The target, DNA-directed RNA polymerase subunit Rpo4, posed a mixed chemical problem. The site combined an extended strand, whose backbone offered hydrogen bonds, with helices on which nonpolar side chains lay among charged ones. A binder had to cover the greasy parts without leaving polar groups unpaired.

Target sequence: MKIIYYKDISVYEAFELLEKRINKNGNIKDGQKKMYEYLKKVSKIDAKKAEEIIERLCKELNLTRTIAVQIVNIMPTHIEELRSILPTDRYFSKEELEKILKILK

Starting minibinder sequence: NELKDFIKKRIEEAIENGDDKPSFQAVKVVDDDDDEEEEIVLLIPLDAFIEKIEENEELYEKFKKYIFGLLN

Folding the sequences together gives this model.
């Protein structure tokens, strides 16, 4: 096995990928079964929409992909929740925080 | 092995606790296996390996590189 690349993805894309593999193989191991159950439970939005939001967060707010993915995975609904998942070594204005929340909607 | 079992246990705990917010970071890995690109999904439990990922992104990147070195 030779790894070509790796990439942080949303839990929503992870759910979609695992669902496709299960459908292709029709056979799952116990570890994959638990992973599928978890991802199904936390899946809130479409994987394509999640990726679009991630790209907007990176481009419009200069967030790293890792942080943007974390935001989309959590889907915070108010500023204090959002602040708990943003890096504290960067200042975010109220306007920037509200922009993030609007992009998630 | 021990890493896979640990991750499975953390997933089971998250399901049992009824957490509706993810405590894992998902990573897609694309490999060149058998003339087909294969997509593998890994779930990394954030609080077990990298406390406050938003403050430790450099450590998180090194951890991913280490894990994927083990897969080769």
């Amino acid at each position: 096995m030779k790894i070509i690349y790796y990439k942080d993805i949303s839990v929503y894309e992870a759910f979609e990928l695992l669902e496709k593999r299960i459908n292709k193989n029709g056979n799952i191991k116990d570890g994959q079964k638990k992973m599928y159950e978890y991802l199904k439970k936390v899946s809130k939005i479409d994987a394509k929409k999640a990726e679009e939001i991630i790209e907007r967060l990176c481009k419009e707010l200069n967030l790293t992909r890792t942080i943007a993915v974390q935001i989309v995975n959590i889907m915070p609904t108010h500023i204090e929740e959002l602040r708990s998942i943003l890096p504290t070594d960067r200042y975010f204005s109220k306007e920037e925080l509200e922009k993030i929340l609007k992009i998630l909607k | 092995n021990e890493l896979k079992d640990f991750i499975k246990k953390r997933i089971e705990e998250a399901i049992e606790n009824g957490d509706d917010k993810p405590s894992f970071q998902a990573v897609k890995v694309v490999d060149d296996d058998d003339d087909e690109e294969e997509e593998i999904v890994l779930l990394i439990p954030l609080d077990a390996f990298i406390e406050k990922i938003e403050e430790n992104e450099e450590l998180y990147e090194k951890f991913k590189k280490y894990i994927f070195g083990l897969l080769n």

All structures and outcomes here came from computation, and no affinity was measured. Each mutant was built on and compared with the reference, the best design up to that point. Substitutions always refer to the binder.

## Mutant 1: I50P

I50, in a binder loop, had no steady contact with the target. The I50P variant was predicted to bind more strongly than the starting design and became the reference. Proline made no steady contact either, although binder I15 gained packing on target E37 and binder E38 on target R21. Stiffening of the loop was a plausible, indirect cause.

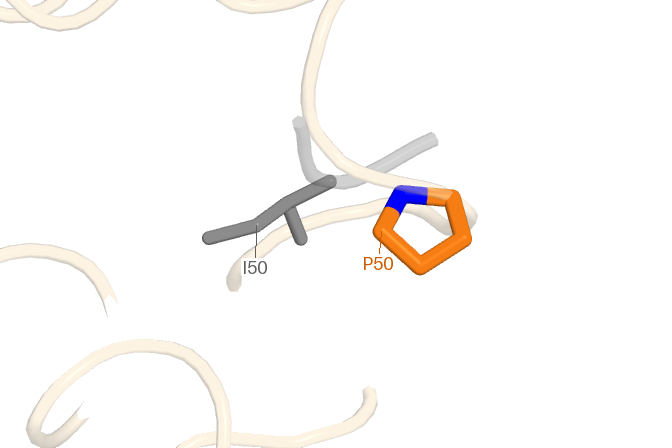
I50P, with the old binder laid onto the new pose and the old side chain gray, the new orange; target residues, blue in these close-ups, are too distant to appear. Dashes in these pictures mark polar contacts in a single prediction; a bond that most other predictions lack is treated as absent in the text.

## Mutant 2: L43I

L43, on the binder's second strand, packed against target M35, Y38 and L39. With L43I, predicted affinity fell, and leucine stayed. Isoleucine touched only M35, and binder E38 lost its salt bridge to target R21. Branching nearer the backbone probably left the side chain the wrong shape to reach across this patch.

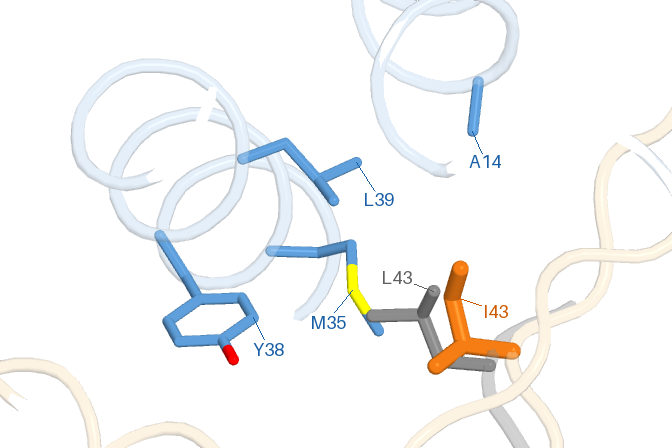
L43I with target A14, M35, Y38 and L39.

## Mutant 3: Q25L

Q25, on the first strand, brushed target D8, T66, V69, Q70 and N73. Taken alone, Q25L was predicted to bind far less tightly than the reference and was dropped. The complex could not be modelled with confidence. Leucine may have been a poor match for these mostly polar neighbours, since its side chain cannot hydrogen-bond.

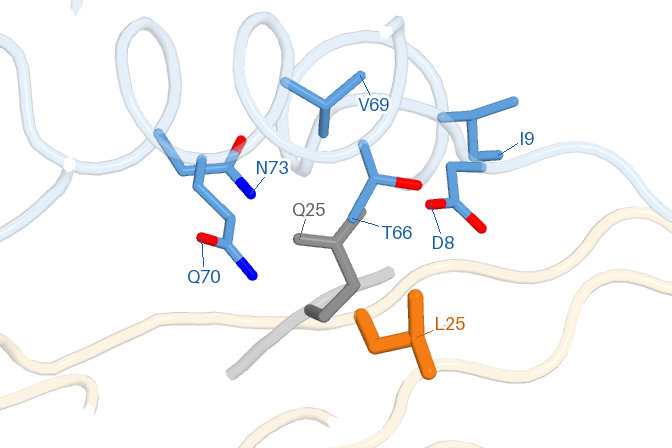
Q25L with target D8, I9, T66, V69, Q70 and N73.

## Mutant 4: A26L

A26, also on the first strand, paired its backbone with target I9 and packed against I9 and V11. A26L produced much looser predicted binding and was discarded. No reliable pose emerged. A space that suited a methyl group probably could not take leucine without forcing the paired strands apart.

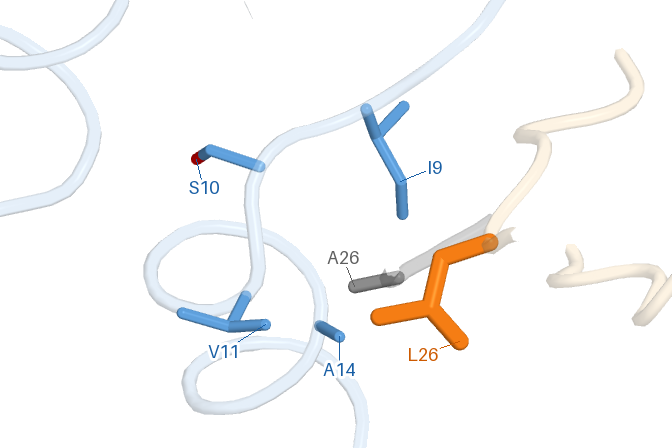
A26L with target I9, S10, V11 and A14.

## Mutant 5: E55L

The loop residue E55 hydrogen-bonded to both the side chain and the backbone of target T88. The E55L variant was expected to bind more weakly, so the reference stood. Leucine lay against target Y6 instead, with a backbone hydrogen bond to it, while binder I53 left target Q70. The new contacts apparently did not repay the loss of the polar anchor.

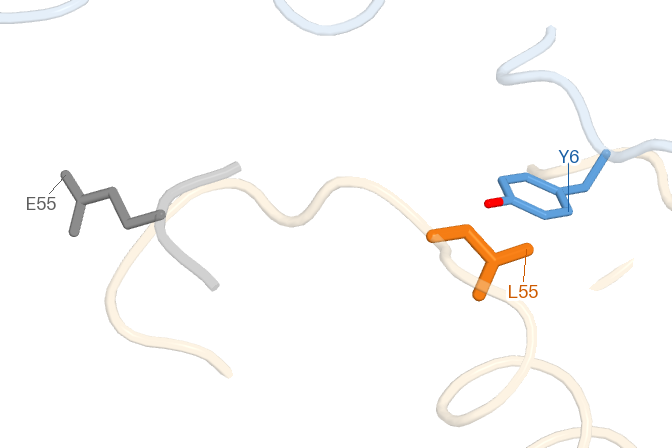
L55 beside target Y6, with the binder before E55L laid onto the new pose.

## Mutant 6: D31F

D31, late in the first strand, rested against target M1. When the binder carried D31F, its computed affinity rose, and this mutant became the reference. Phenylalanine kept the same partner, and an aromatic ring probably suited methionine better than a carboxylate had. The gain came even though binder E38 lost its salt bridge to target R21.

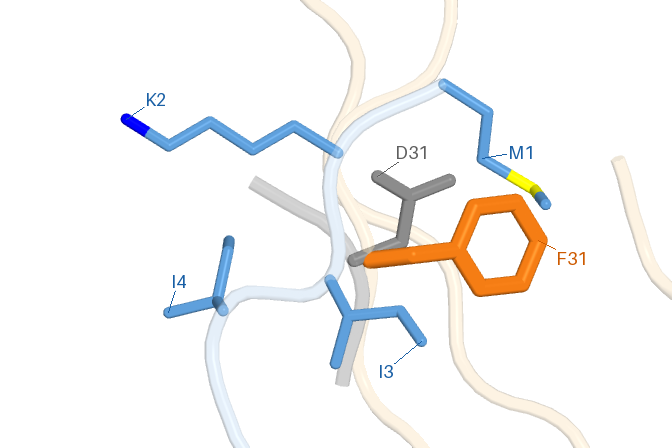
D31F with target M1, K2, I3 and I4.

## Mutant 7: D20G

D20, in the loop before the first strand, made a backbone hydrogen bond to target K44. On its own, D20G was predicted to bind less tightly and was not kept. Glycine had no steady contact, and binder V41 lost its packing on target L18 and M35. The added flexibility may have unsettled the loop and the strands beyond it.

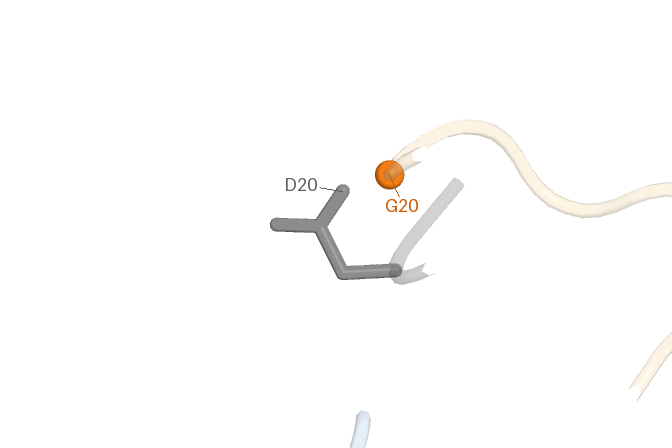
D20G, with the old binder laid onto the new pose and no target residue near enough to draw.

## Mutant 8: I15S

I15, on the first helix, packed against target K34, E37 and Y38, and its backbone hydrogen-bonded to target K41. Compared with the reference, I15S gave looser modelled binding and was set aside. Serine made no steady contact and the pose shifted, with binder I11 and E12 leaving target K34 and binder A14 leaving target Y38. A small polar side chain seemed unable to hold the helix in place.

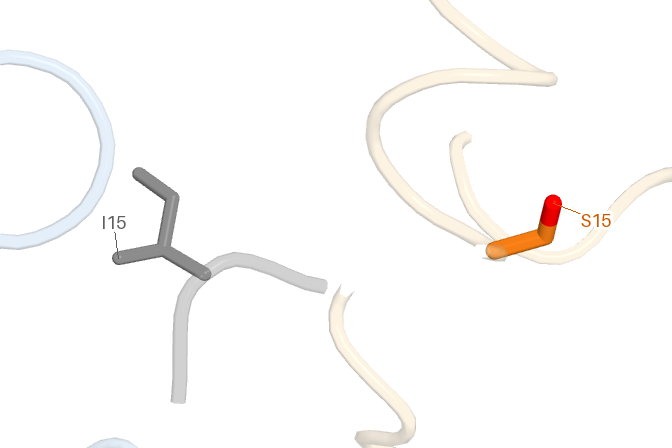
I15S, with the old binder laid onto the new pose and no target residue within drawing range.

## Mutant 9: L43I

L43I was tried again, now in a binder carrying F31, where L43 touched target M35 and Y38. This variant was predicted to bind far more weakly, and leucine was retained. Isoleucine again reached only M35, and nearby binder V41 lost target L18 and M35. The repeated result suggested that this position depended on shape as well as hydrophobicity.

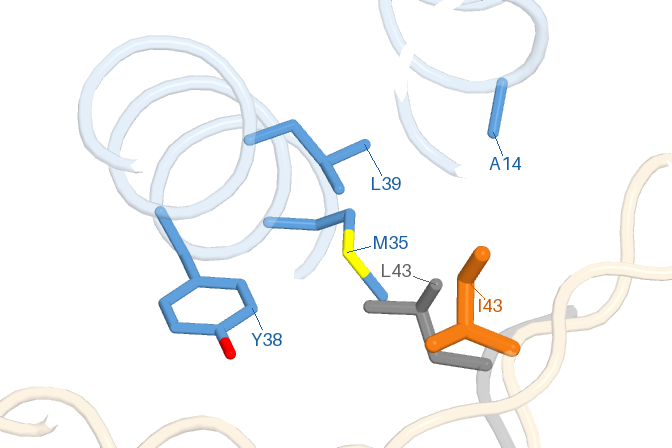
L43I with target A14, M35, Y38 and L39.

## Mutant 10: Q25R

In the current reference, Q25 hydrogen-bonded to target D8 and to the backbone of target T66. With Q25R, predicted affinity rose, and the substitution was carried forward. Arginine formed a salt bridge with D8, and binder L43 regained target L39. Together with the leucine result, this suggested that the position favored a hydrogen-bond donor, preferably a positive one, opposite the aspartate.

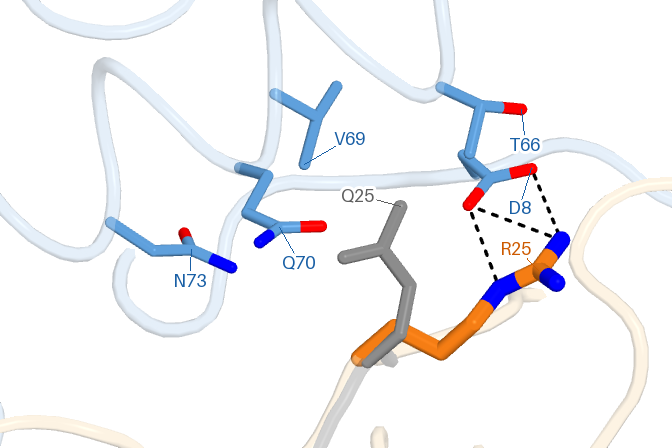
Q25R with target D8, T66, V69, Q70 and N73.

## Mutant 11: I11E

I11, on the first helix, packed against target K34, M35 and Y38. By itself, I11E was expected to bind far less tightly, and the reference was unchanged. Glutamate only grazed M35, while binder K21 lost its salt bridge to target E81 and binder P22 left target V11. Despite the nearby lysine, the patch evidently called for a nonpolar partner, probably because burying a carboxylate is costly.

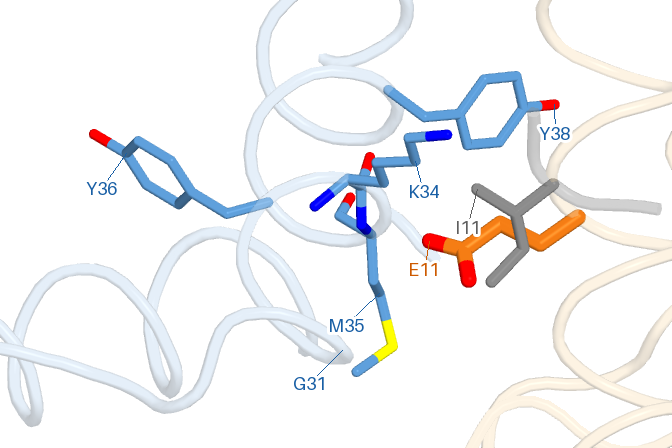
I11E with target G31, K34, M35, Y36 and Y38.

## Mutant 12: K65E

K65, on the second helix, had no lasting target contact. K65E produced about equivalent predicted binding and was not adopted. Glutamate found no partner either, and binder F68 lost its contact with target M1. The charge here probably mattered little because the side chain lay outside the interface.

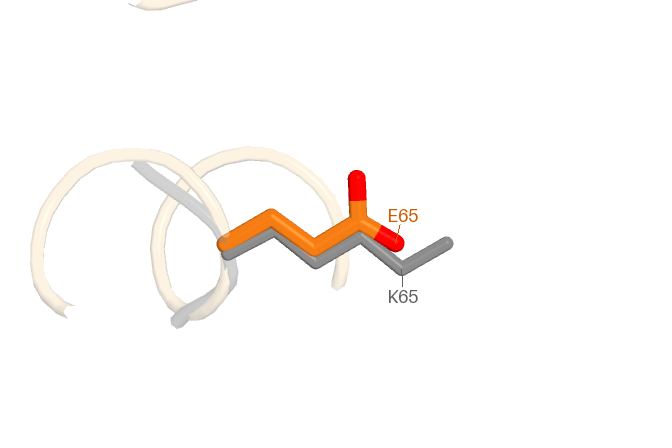
K65E, with no target residue close enough to draw.

## Mutant 13: G69E

G69, further along that helix, also lacked a steady target contact. The G69E variant was predicted to bind more strongly and became the reference. Glutamate stayed clear of the target, but binder K8, V41 and F63 gained packing on target K34, L18 and Y6, respectively, while some other contacts lapsed. Glutamate favors helices more than glycine does, so a steadier helix was one possible explanation.

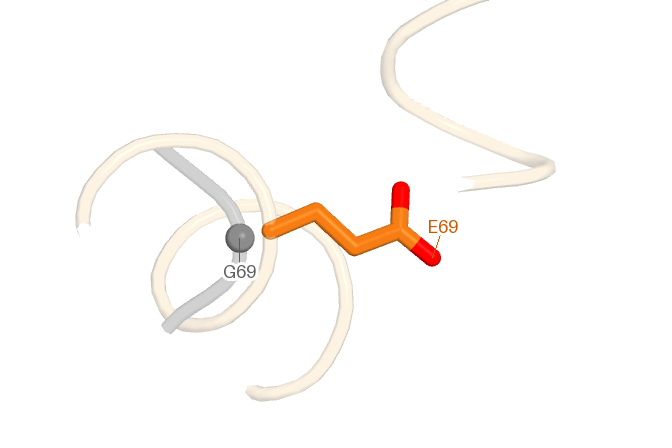
G69E, with no target residue close enough to draw.

## Mutant 14: Y60L

Y60, on the second helix, packed against target I3 and Y6. When the binder carried Y60L, its modelled affinity fell, and tyrosine stayed. Leucine held neither contact, and binder F63 lost target Y6 as well. The smaller, nonaromatic side chain probably could not span the gap to the target strand.

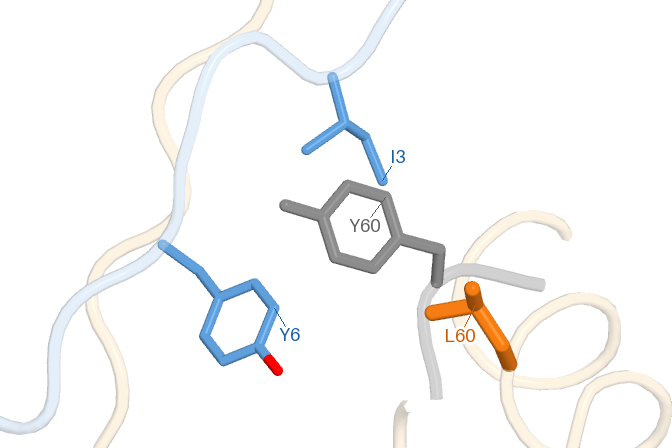
Y60L with target I3 and Y6.

## Mutant 15: Y60F

Y60F altered the same tyrosine over target I3 and Y6, removing only its hydroxyl. This mutant was predicted to bind about as tightly as the reference and did not replace it. Phenylalanine kept I3, though not Y6. Set beside leucine, this suggested that the ring mattered more than the hydroxyl.

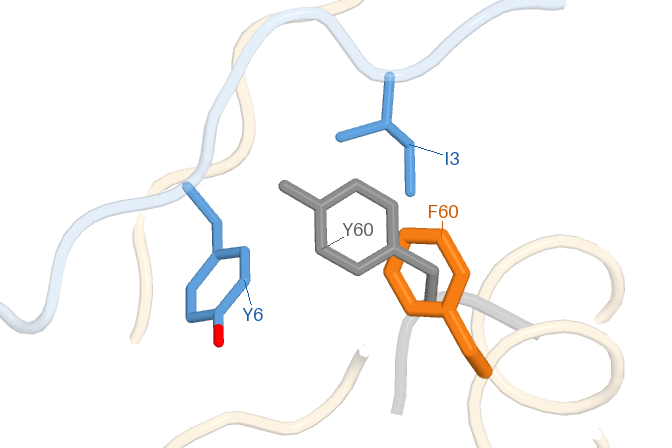
Y60F with target I3 and Y6.

## Mutant 16: K4T

K4, early in the first helix, made only a glancing contact with target G31. K4T gave looser computed binding and was left out. Threonine had no steady contact, binder K8 lost target K34, and binder I11 lost target M35 and Y38. The slight original contact hardly explained this; threonine's low helix propensity may have disturbed the packing further along.

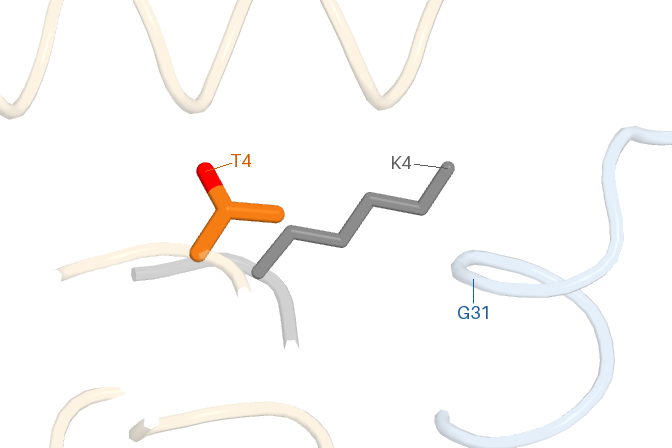
K4T with target G31.

## Mutant 17: V29P

V29, in the middle of the first strand, packed against target I3 and Y6. The V29P variant was expected to bind much more weakly and was not taken forward. Proline still touched both, but binder V30 and E37 lost their packing on target I4. Proline lacks an amide hydrogen and restricts the backbone, so it probably distorted the sheet.

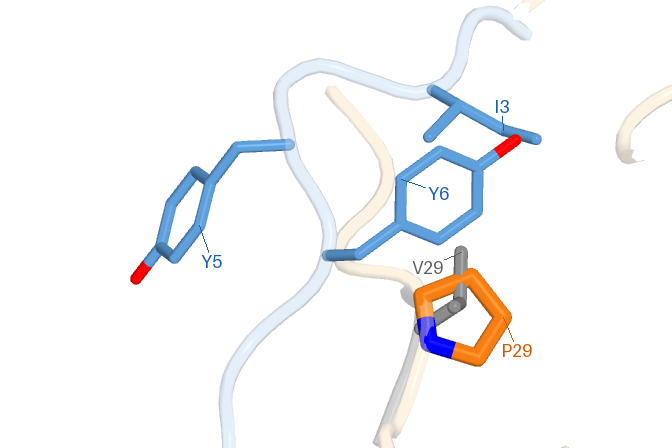
V29P with target I3, Y5 and Y6.

## Mutant 18: V30I

V30, next along the strand, paired its backbone with target I4 and Y5 and packed on both. With V30I, predicted affinity held roughly steady, and valine remained. Isoleucine preserved all these interactions, although binder I40 lost target Q32. Both residues are β-branched and suit strands, and the extra carbon seemed to add little.

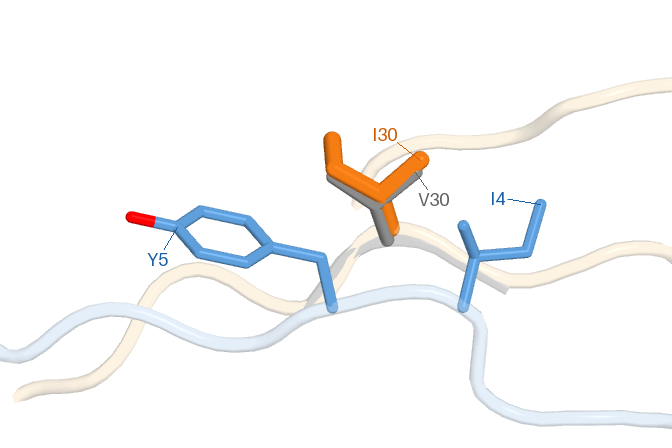
V30I with target I4 and Y5.

## Mutant 19: E51D

The loop residue E51 lightly touched target T66 and Q70. Taken alone, E51D was predicted to bind about as tightly as the reference, which was kept. The shorter aspartate had no steady contact, suggesting that the original ones had contributed little.

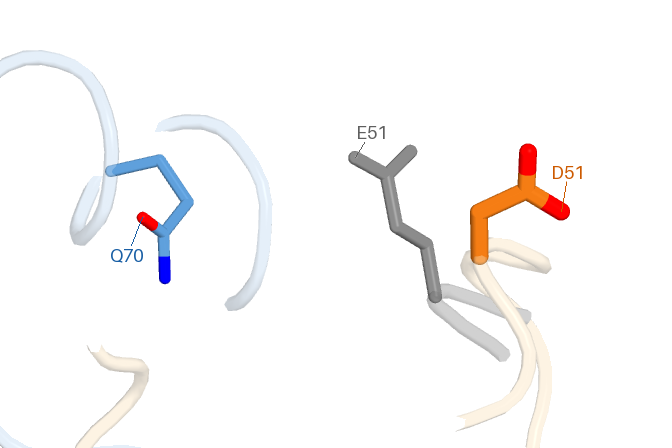
E51D with target Q70.

## The design and the site

The best design carried Q25R/D31F/I50P/G69E. It was predicted to bind far better than the starting design, with a confidently modelled interface.

Final sequence: NELKDFIKKRIEEAIENGDDKPSFRAVKVVFDDDDEEEEIVLLIPLDAFPEKIEENEELYEKFKKYIFELLN

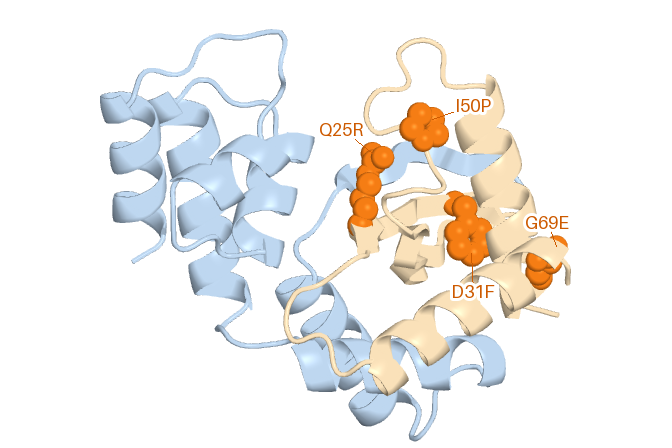
The final complex, with the target pale blue, the binder pale orange and side chains that differ from the start as orange spheres.

The predictions favored a binder that paired with the target's N-terminal strand, through the backbones of binder A26, K28, V30 and D32. Along that binder strand they favored arginine at 25 facing target D8, a small residue at 26, valine over proline at 29, valine or isoleucine at 30, and phenylalanine over aspartate at 31 against target M1.

The other main anchor was the target helix bearing K34, M35, Y38 and L39. It was best served by nonpolar binder side chains, isoleucine at 11 and 15 and leucine at 43. An aromatic ring at binder 60 was preferred near target I3 and Y6. Away from the interface, proline at 50 and glutamate at 69 were favored, perhaps for steadying the fold, while binder positions 51 and 65 tolerated the changes tried.

The predictions argued against leucine at binder 25, 26 or 60, proline within the paired strand, isoleucine at 43, and polar replacements at 11 or 15. They also warned against treating the edges as free, since K4T, D20G and E55L each lowered computed affinity.